The target is a bacterial YcfA-like protein: MAKLVPIAWHDLVEMLRKFGFDGPYTGGKHPYMIKGDLVLTIPNPHRKEISVDLLTRILKQAGITREEWLKKDK

The starting design is an 89-residue minibinder: MSKIMRLANKILSDFEKELKESGLSIDQVILDFFDMPEVKKEMAEVLSFDAEKFSDEELNVYNKLLAVFHKYLMLREELERRKNGYFFQ

Predicted structure:
Amino acid sequence: MAKLVPIAWHDLVEMLRKFGFDGPYTGGKHPYMIKGDLVLTIPNPHRKEISVDLLTRILKQAGITREEWLKKDK
Amino acid sequence: MSKIMRLANKILSDFEKELKESGLSIDQVILDFFDMPEVKKEMAEVLSFDAEKFSDEELNVYNKLLAVFHKYLMLREELERRKNGYFFQ
């Protein structure tokens, strides 16, 4: 069974759009994306991928299960 | 309670109070509240924090505030667009 892996920031943004998030938007130190009333802050670590730990936190905030995520991630 | 928790909760509490007391539509309350100079100053401080280091609880409050502030930004953008497009169809 596939497991979560690190992902480039831009690839994460593209995947979140497939889950219905709009953005990214800028307003502070970190970009964010929005789906309805749900805001999701997406730190951009310019020099490294989004770690599995950070991705896990982002998916939890987004209400996306690991199973749903892995089905959409090719 | 951390600084970001105190500040974000204060702003949200002040907003909820205005919403309850004003009798205005939520959109009008959003516009009026976030146009206030003191609220703009508080929001600037909130937006200066490094969210990468927030706990899950801090991030939840921060994101809740951003959701309301984003509605403000969109409402302001729409009003500016209407003002610049003077001709009614």

The site combines target strands bearing Tyr32, Ile34, Val39 and Thr41, a loop from Tyr25 to His30, and a helix bearing Arg57, Lys60 and Gln61. The binder lays its fourth helix against the strands, while its third helix and the connecting loop meet the target loop. All structures and binding outcomes here are computed, not measured. Each step makes replacements in the reference, the best binder so far.

What does Ala67→Val do to the binder's recognition of the target?

Prediction: Recognition looks essentially the same, so the reference stays. Ala67, in the fourth helix, only grazes target Asp37 and Val39. Valine packs against both, but binder Lys71 loses its salt bridge to Asp37, which may cancel the benefit.

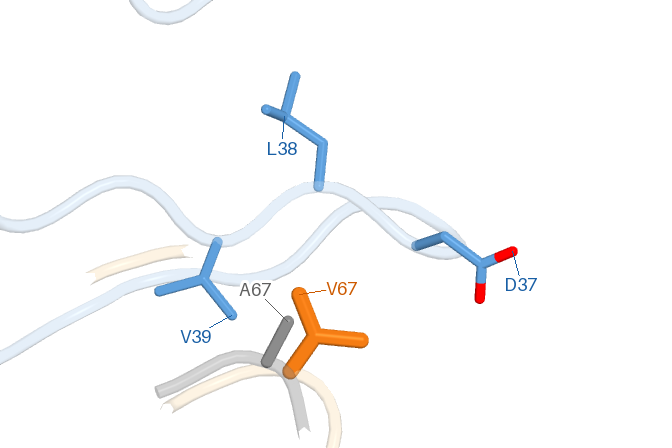
Ala67→Val, with the old side chain in gray, the new one in orange, and target Asp37, Leu38 and Val39 in blue. In every panel, a dashed line is a polar contact in that particular model; the discussion ignores those that don't recur across predictions.

Does Ala51→Leu + Asp56→Arg + Ala67→Tyr weaken binding?

Prediction: Yes, it does, and the set is dropped. In the reference, loop residue Ala51 holds target His30, and Asp56 forms salt bridges with target Arg57 and Lys60. The variant cannot be placed reliably on the target. Arginine facing two positive side chains is a plausible cause, but this step does not separate the three replacements.

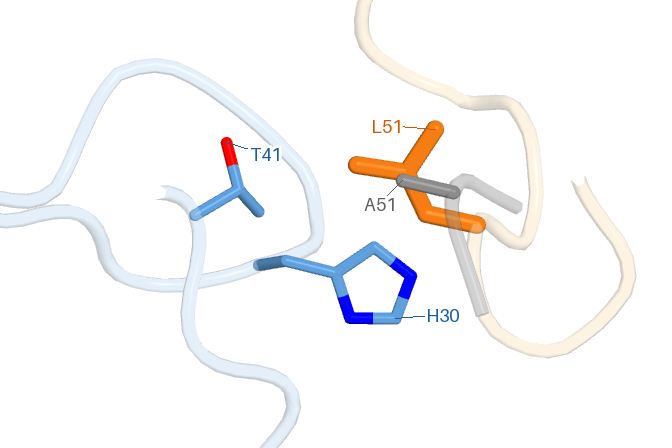
Ala51→Leu beside target His30 and Thr41.

True or false: the Ala67→Leu variant would outperform the reference in binding the target.

Prediction: True, and it becomes the reference. Leucine packs against target Asp37 and Val39, which alanine scarcely reaches. Valine meets the same residues without a gain, so contact alone is not the explanation; leucine's longer, more helix-friendly side chain may fill the space more comfortably.

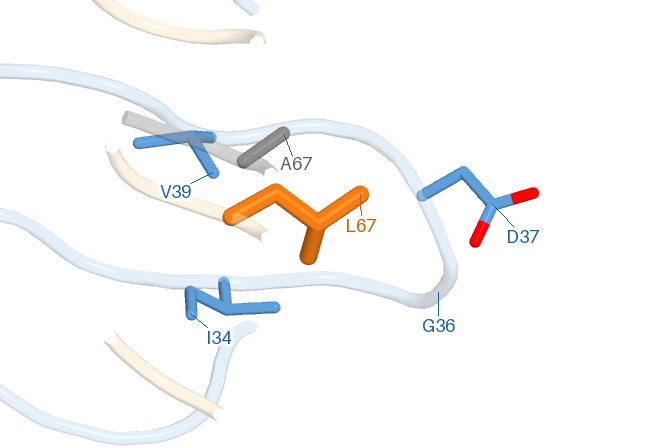
Ala67→Leu among target Ile34, Gly36, Asp37 and Val39.

Does the Glu52→Tyr + His70→Asp variant gain or lose affinity compared with the reference?

Prediction: It loses a great deal and is discarded. In the reference, loop residue Glu52 rests on target His30 and pairs with target Arg47. His70, in the fourth helix, nestles against target Tyr25, Tyr32 and Ile34, hydrogen-bonding to Tyr32. No dependable bound structure emerges for the variant. A small, charged aspartate probably suits that largely nonpolar patch poorly, though removing the Glu52 salt bridge may matter too.

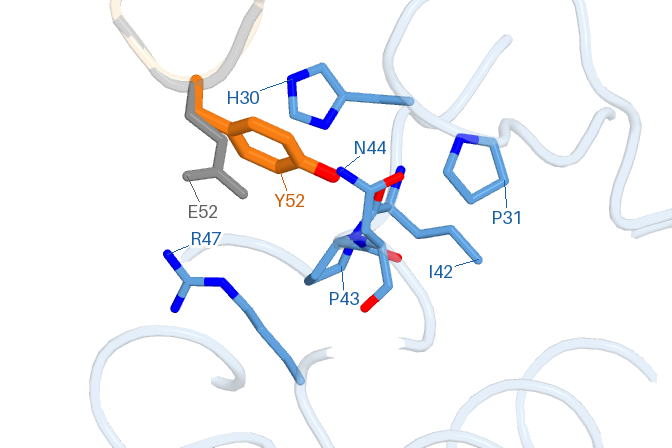
Glu52→Tyr, with the variant laid onto the earlier design's pose, near target His30, Pro43 and Arg47.

Might the Asp50→Tyr variant be expected to bind more poorly?

Prediction: Yes, poorer binding is expected, so Asp50 stays. This loop aspartate hydrogen-bonds to target His30. Tyrosine merely leans against the histidine, and binder Glu52 loses its own contact there. The bulky ring seems a poor exchange for a compact polar partner.

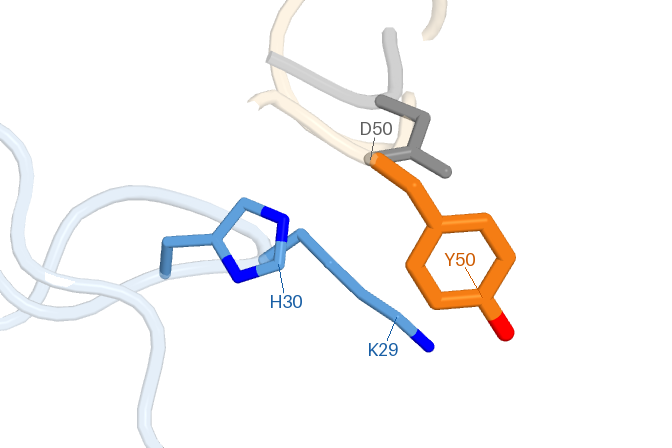
Asp50→Tyr next to target Lys29 and His30.

How does Phe49→Leu + Ala51→Tyr + Leu66→Tyr affect recognition?

Prediction: Recognition suffers badly, and none of the three is kept. In the reference loop, Phe49 brushes target Lys29 and Ala51 sits against target His30, while Leu66 in the fourth helix packs against target Tyr32 and Val39. The variant's placement is uncertain. Either tyrosine could crowd a close-fitting spot, but neither can be singled out.

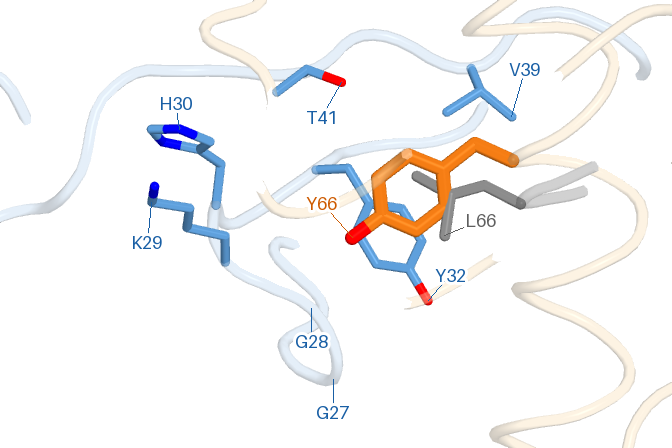
Leu66→Tyr with target Tyr32, Val39, Thr41 and the loop from Gly27 to His30.

Does Val39→Thr in the binder weaken binding?

Prediction: No, binding looks unaffected, and the reference is unchanged. The binder's Val39 lies in its third helix and makes no lasting contact with the target. Neither does the similarly shaped threonine, so its hydroxyl gains no steady partner across the interface.

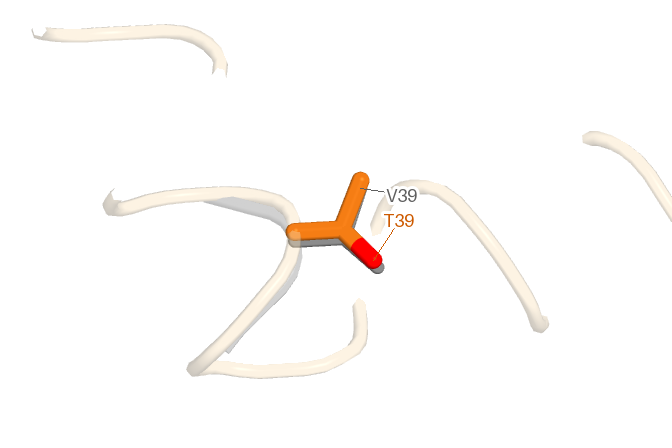
Binder Val39→Thr, with no target residue close enough to draw.

True or false: Asp56→Arg + Asn63→Val + His70→Trp would bind better than the reference.

Prediction: False, it would fall far short, and it is set aside. All three positions lie in the fourth helix. Asp56 pairs with target Arg57, Asn63 hydrogen-bonds to target Thr41 and the Val39 backbone, and His70 bonds to target Tyr32. The variant yields no trustworthy complex. Charge reversal, loss of the amide and an oversized ring could each contribute.

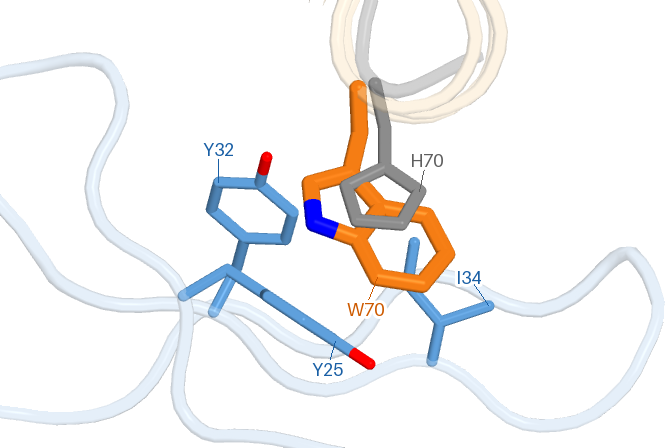
His70→Trp, with the variant laid onto the earlier design's pose, beside target Tyr25, Tyr32 and Ile34.

Is affinity gained or lost with Phe54→Met + Val68→Pro?

Prediction: It is gained, and both replacements enter the reference. Loop position 54 hydrogen-bonds to target Arg57 through its backbone with either side chain. Position 68, in the fourth helix, has no consistent target contact before or after. The contacts do not explain the gain, and since proline usually disturbs helices, it offers no general rule.

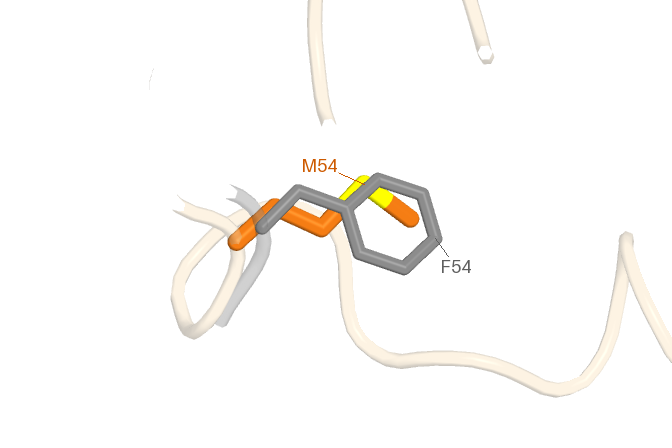
Phe54→Met, with no target residue near enough to show.

Would Asp56→Ser be expected to make binding poorer?

Prediction: Yes, it would, and aspartate is retained. Asp56 forms salt bridges with target Arg57 and Lys60, whereas neutral serine only skims Arg57 and Gln61. Binder Tyr62 picks up packing against target Thr41, apparently too little to compensate. This single replacement suggests that negative charge matters opposite the target's basic helix.

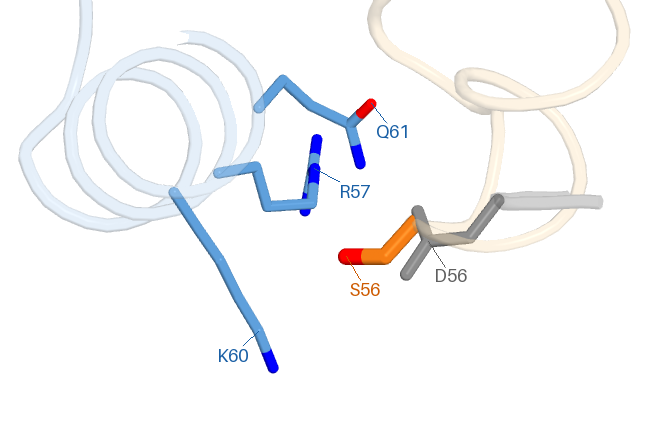
Asp56→Ser opposite target Arg57, Lys60 and Gln61.

What effect does Ala51→Leu alone have on recognition?

Prediction: Recognition improves, giving a new reference. Leucine keeps the backbone hydrogen bond and packing with target His30 and extends to the nonpolar Ile42 and Pro43, a likely source of the gain.

Nearby contacts shift as well. Binder Asp50 trades its bond to His30 for a salt bridge with target Lys29, Glu52 moves from His30 to target Leu54, Asp56 adds a backbone bond to target Gln61, and Ser48 loses one to Lys29. The earlier loss involving Leu51 therefore probably came from its companion replacements, although the reference has changed since.

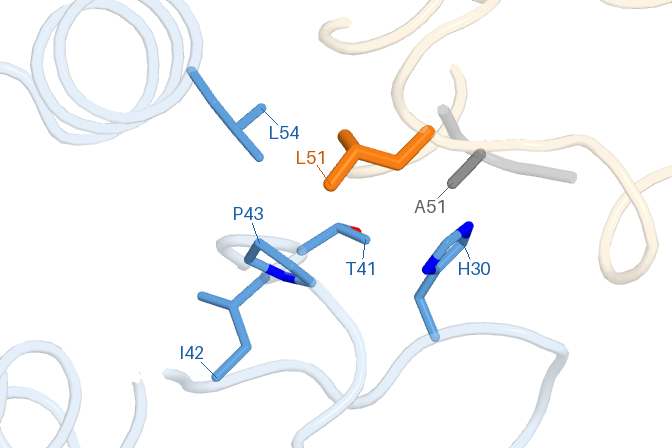
Ala51→Leu with target His30, Thr41, Ile42, Pro43 and Leu54.

Does Ser55→Gln weaken binding?

Prediction: No, binding appears unchanged, and serine stays. Either residue at this loop position makes only glancing contact with target Arg57, so glutamine's extra length seems to add nothing useful.

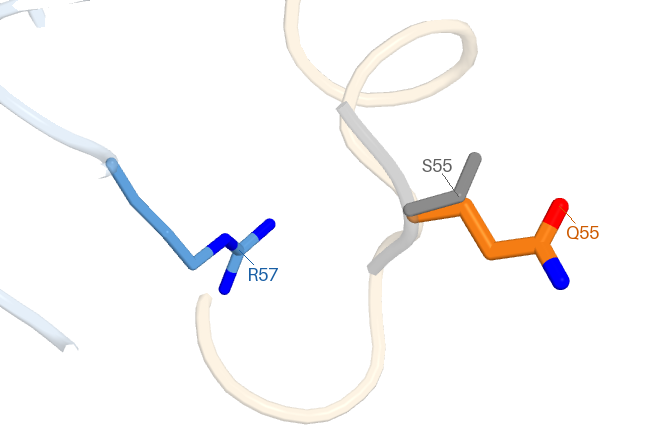
Ser55→Gln near target Arg57.

True or false: the Asn63→Leu variant would outperform the reference.

Prediction: False, it would bind far more weakly, and it is rejected. Asn63 packs against target Val39 and hydrogen-bonds to the backbones of Val39 and Thr41, as well as to the Thr41 side chain. Leucine is similar in size, but its side chain cannot make these bonds, and the variant finds no convincing position on the target. This stretch of strand appears to need a polar partner.

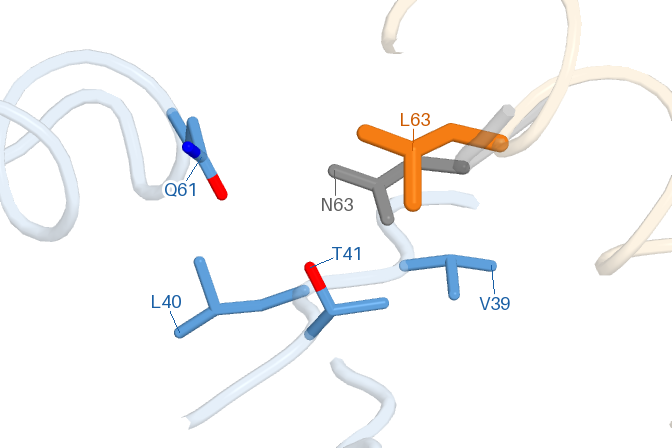
Asn63→Leu facing target Val39, Leu40, Thr41 and Gln61.

On the present reference, does binder Val39→Thr gain or lose affinity?

Prediction: Neither; affinity is conserved, and valine remains. Once again, neither side chain engages the target from this third-helix position. Binder Glu52 loses its packing against target Leu54 at no evident cost, suggesting that this contact is a minor one.

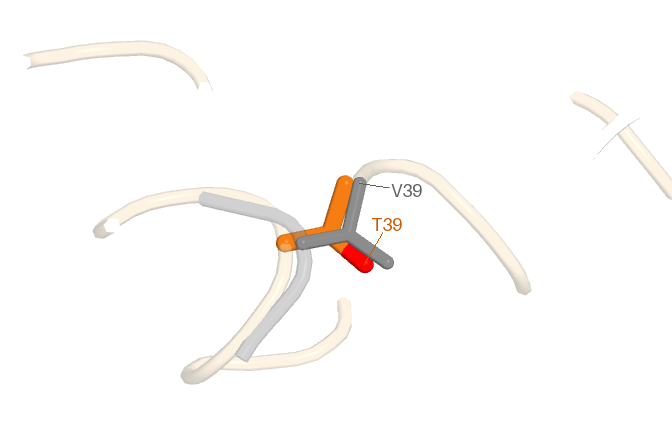
Val39→Thr in the binder, with no target residue within drawing range.

Might Leu51→Phe + Leu59→Phe + Leu67→Val bind more poorly?

Prediction: Yes, much poorer binding is expected, so all three leucines stay. Phe51 adds target Thr41 and Leu54 to its contacts, and Phe59, in the fourth helix, reaches Thr41 as well as Gln61. Val67 keeps target Val39 but gives up Asp37.

Elsewhere, binder Glu52 and Asn60 gain hydrogen bonds to target Arg57 and Gln61, respectively. However, Asn63 loses its bond to the target's Val39 backbone, Asp50 its salt bridge to Lys29, and Phe69 its packing against Gly27. The two new rings may push the binder out of register, though no single replacement can be blamed.

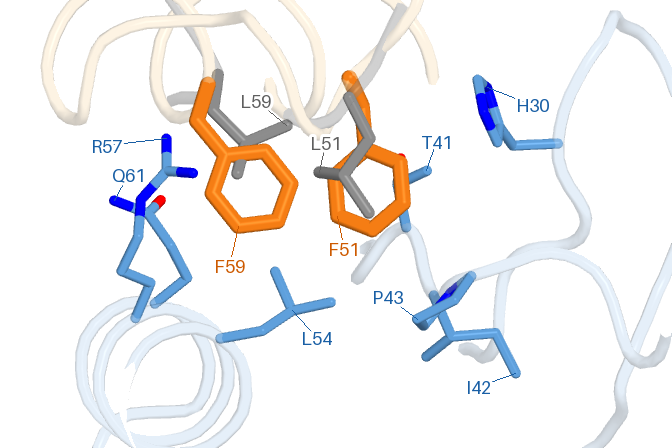
Leu51→Phe + Leu59→Phe amid target His30, Thr41, Ile42, Pro43, Leu54, Arg57 and Gln61.

How does recognition respond to Asn63→His?

Prediction: It suffers greatly, and asparagine is kept. Histidine preserves the hydrogen bonds to target Val39 and Thr41 and adds packing against Thr41, so its own contacts do not explain the loss. The larger ring may displace other parts of the binder: Leu51 shifts from target Pro43 to Thr41, Glu52 leaves Leu54, and Asp56 loses its backbone bond to Gln61, although Asp50 regains His30. Position 63 seems to demand shape as well as polarity.

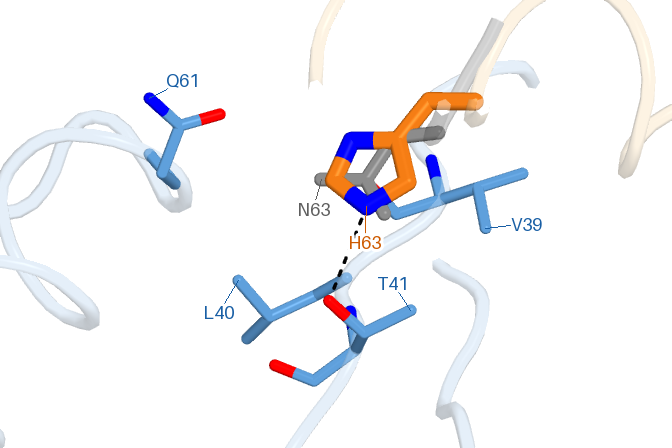
Asn63→His beside target Val39, Leu40, Thr41 and Gln61.

Does Met36→Ser + Phe49→Tyr + Phe69→Tyr weaken binding?

Prediction: No, it strengthens it, and all three join the reference. Loop position 36 has no stable target contact either way, position 49 still just brushes target Lys29 and His30, and position 69 in the fourth helix still lies against target Gly27. Each replacement makes the binder more polar, but the contacts reveal neither why the set helps nor which member is responsible.

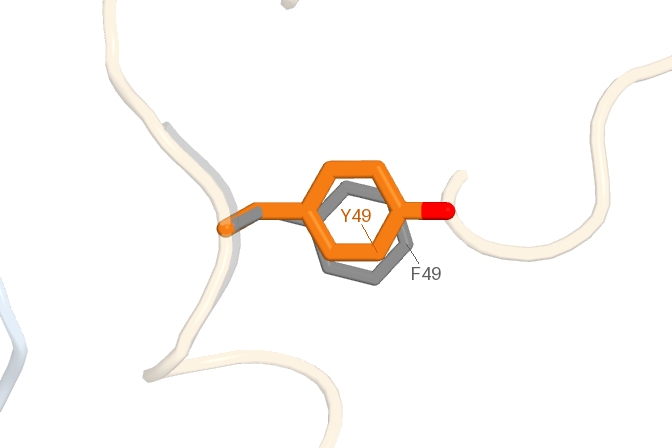
Phe49→Tyr, with no target residue close enough to appear.

True or false: Leu51→Ala would improve on the reference's binding.

Prediction: False, it would underperform, so leucine stays. Alanine still holds target His30 but cannot reach Ile42 or Pro43. Binder Asp50 bonds to His30 and Glu52 settles against Pro43, while Asp56 loses its backbone bond to target Gln61 and Asn63 its bond to the Thr41 backbone. The reversal supports the idea that leucine's nonpolar reach is valuable here.

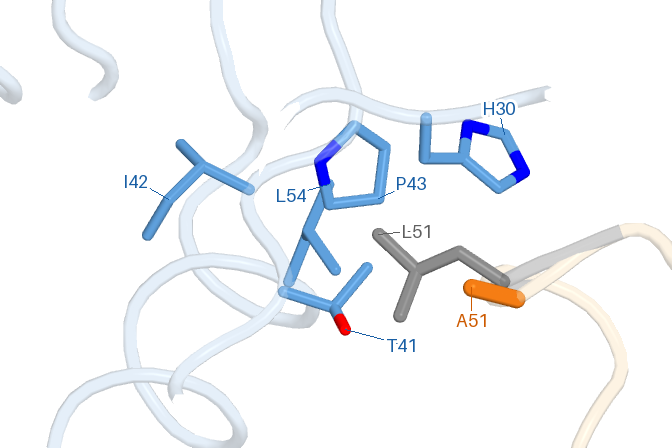
Leu51→Ala with target His30, Thr41, Ile42, Pro43 and Leu54.

The best design overall carries Met36→Ser + Phe49→Tyr + Ala51→Leu + Phe54→Met + Ala67→Leu + Val68→Pro + Phe69→Tyr. It is predicted to bind far better than the starting design, and its interface is modelled with confidence.

Its sequence is: MSKIMRLANKILSDFEKELKESGLSIDQVILDFFDSPEVKKEMAEVLSYDLEKMSDEELNVYNKLLLPYHKYLMLREELERRKNGYFFQ

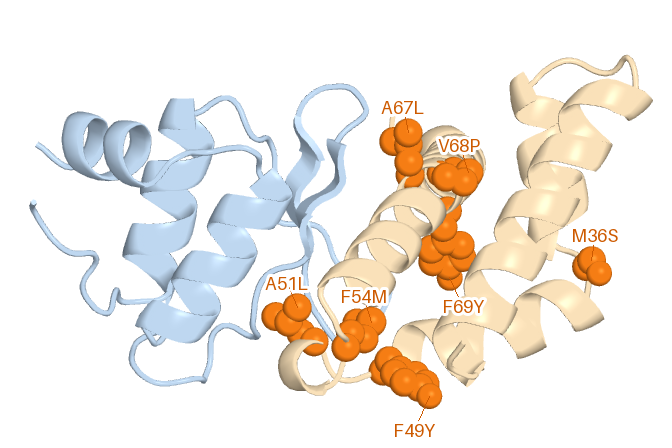
The whole final complex, with the target in pale blue, the binder in pale orange, and side chains that differ from the start as orange spheres.

Against this target, the predictions favor precise polar contacts flanked by medium-sized nonpolar side chains. The clearest evidence comes from single replacements in the binder. Position 63 needs a compact asparagine to bond with the target strand at Val39 and Thr41, and position 56 does best with a negative charge facing Arg57 and Lys60. Leucine suits position 51, where it reaches target His30, Ile42 and Pro43, and position 67, where it meets Asp37 and Val39.

Binder His70 and Leu66 cover the patch around target Tyr32, and Leu59 rests on Gln61. They look worth keeping, although they are replaced only in combinations. Binder Leu47, never varied, holds the target loop from Gly27 to Lys29. The replacements at 54 and 68, and those at 36, 49 and 69, are supported only as groups.

The predictions disfavor leucine or histidine at 63, loss of the charge at 56, tyrosine at 50 and alanine at 51. With less certainty, they also argue against aromatic rings at 51, 59, 66 and 67, and against aspartate or tryptophan at 70. Extra packing appears most useful when it leaves the bonds of Asn63 and the salt bridges of Asp56 in place.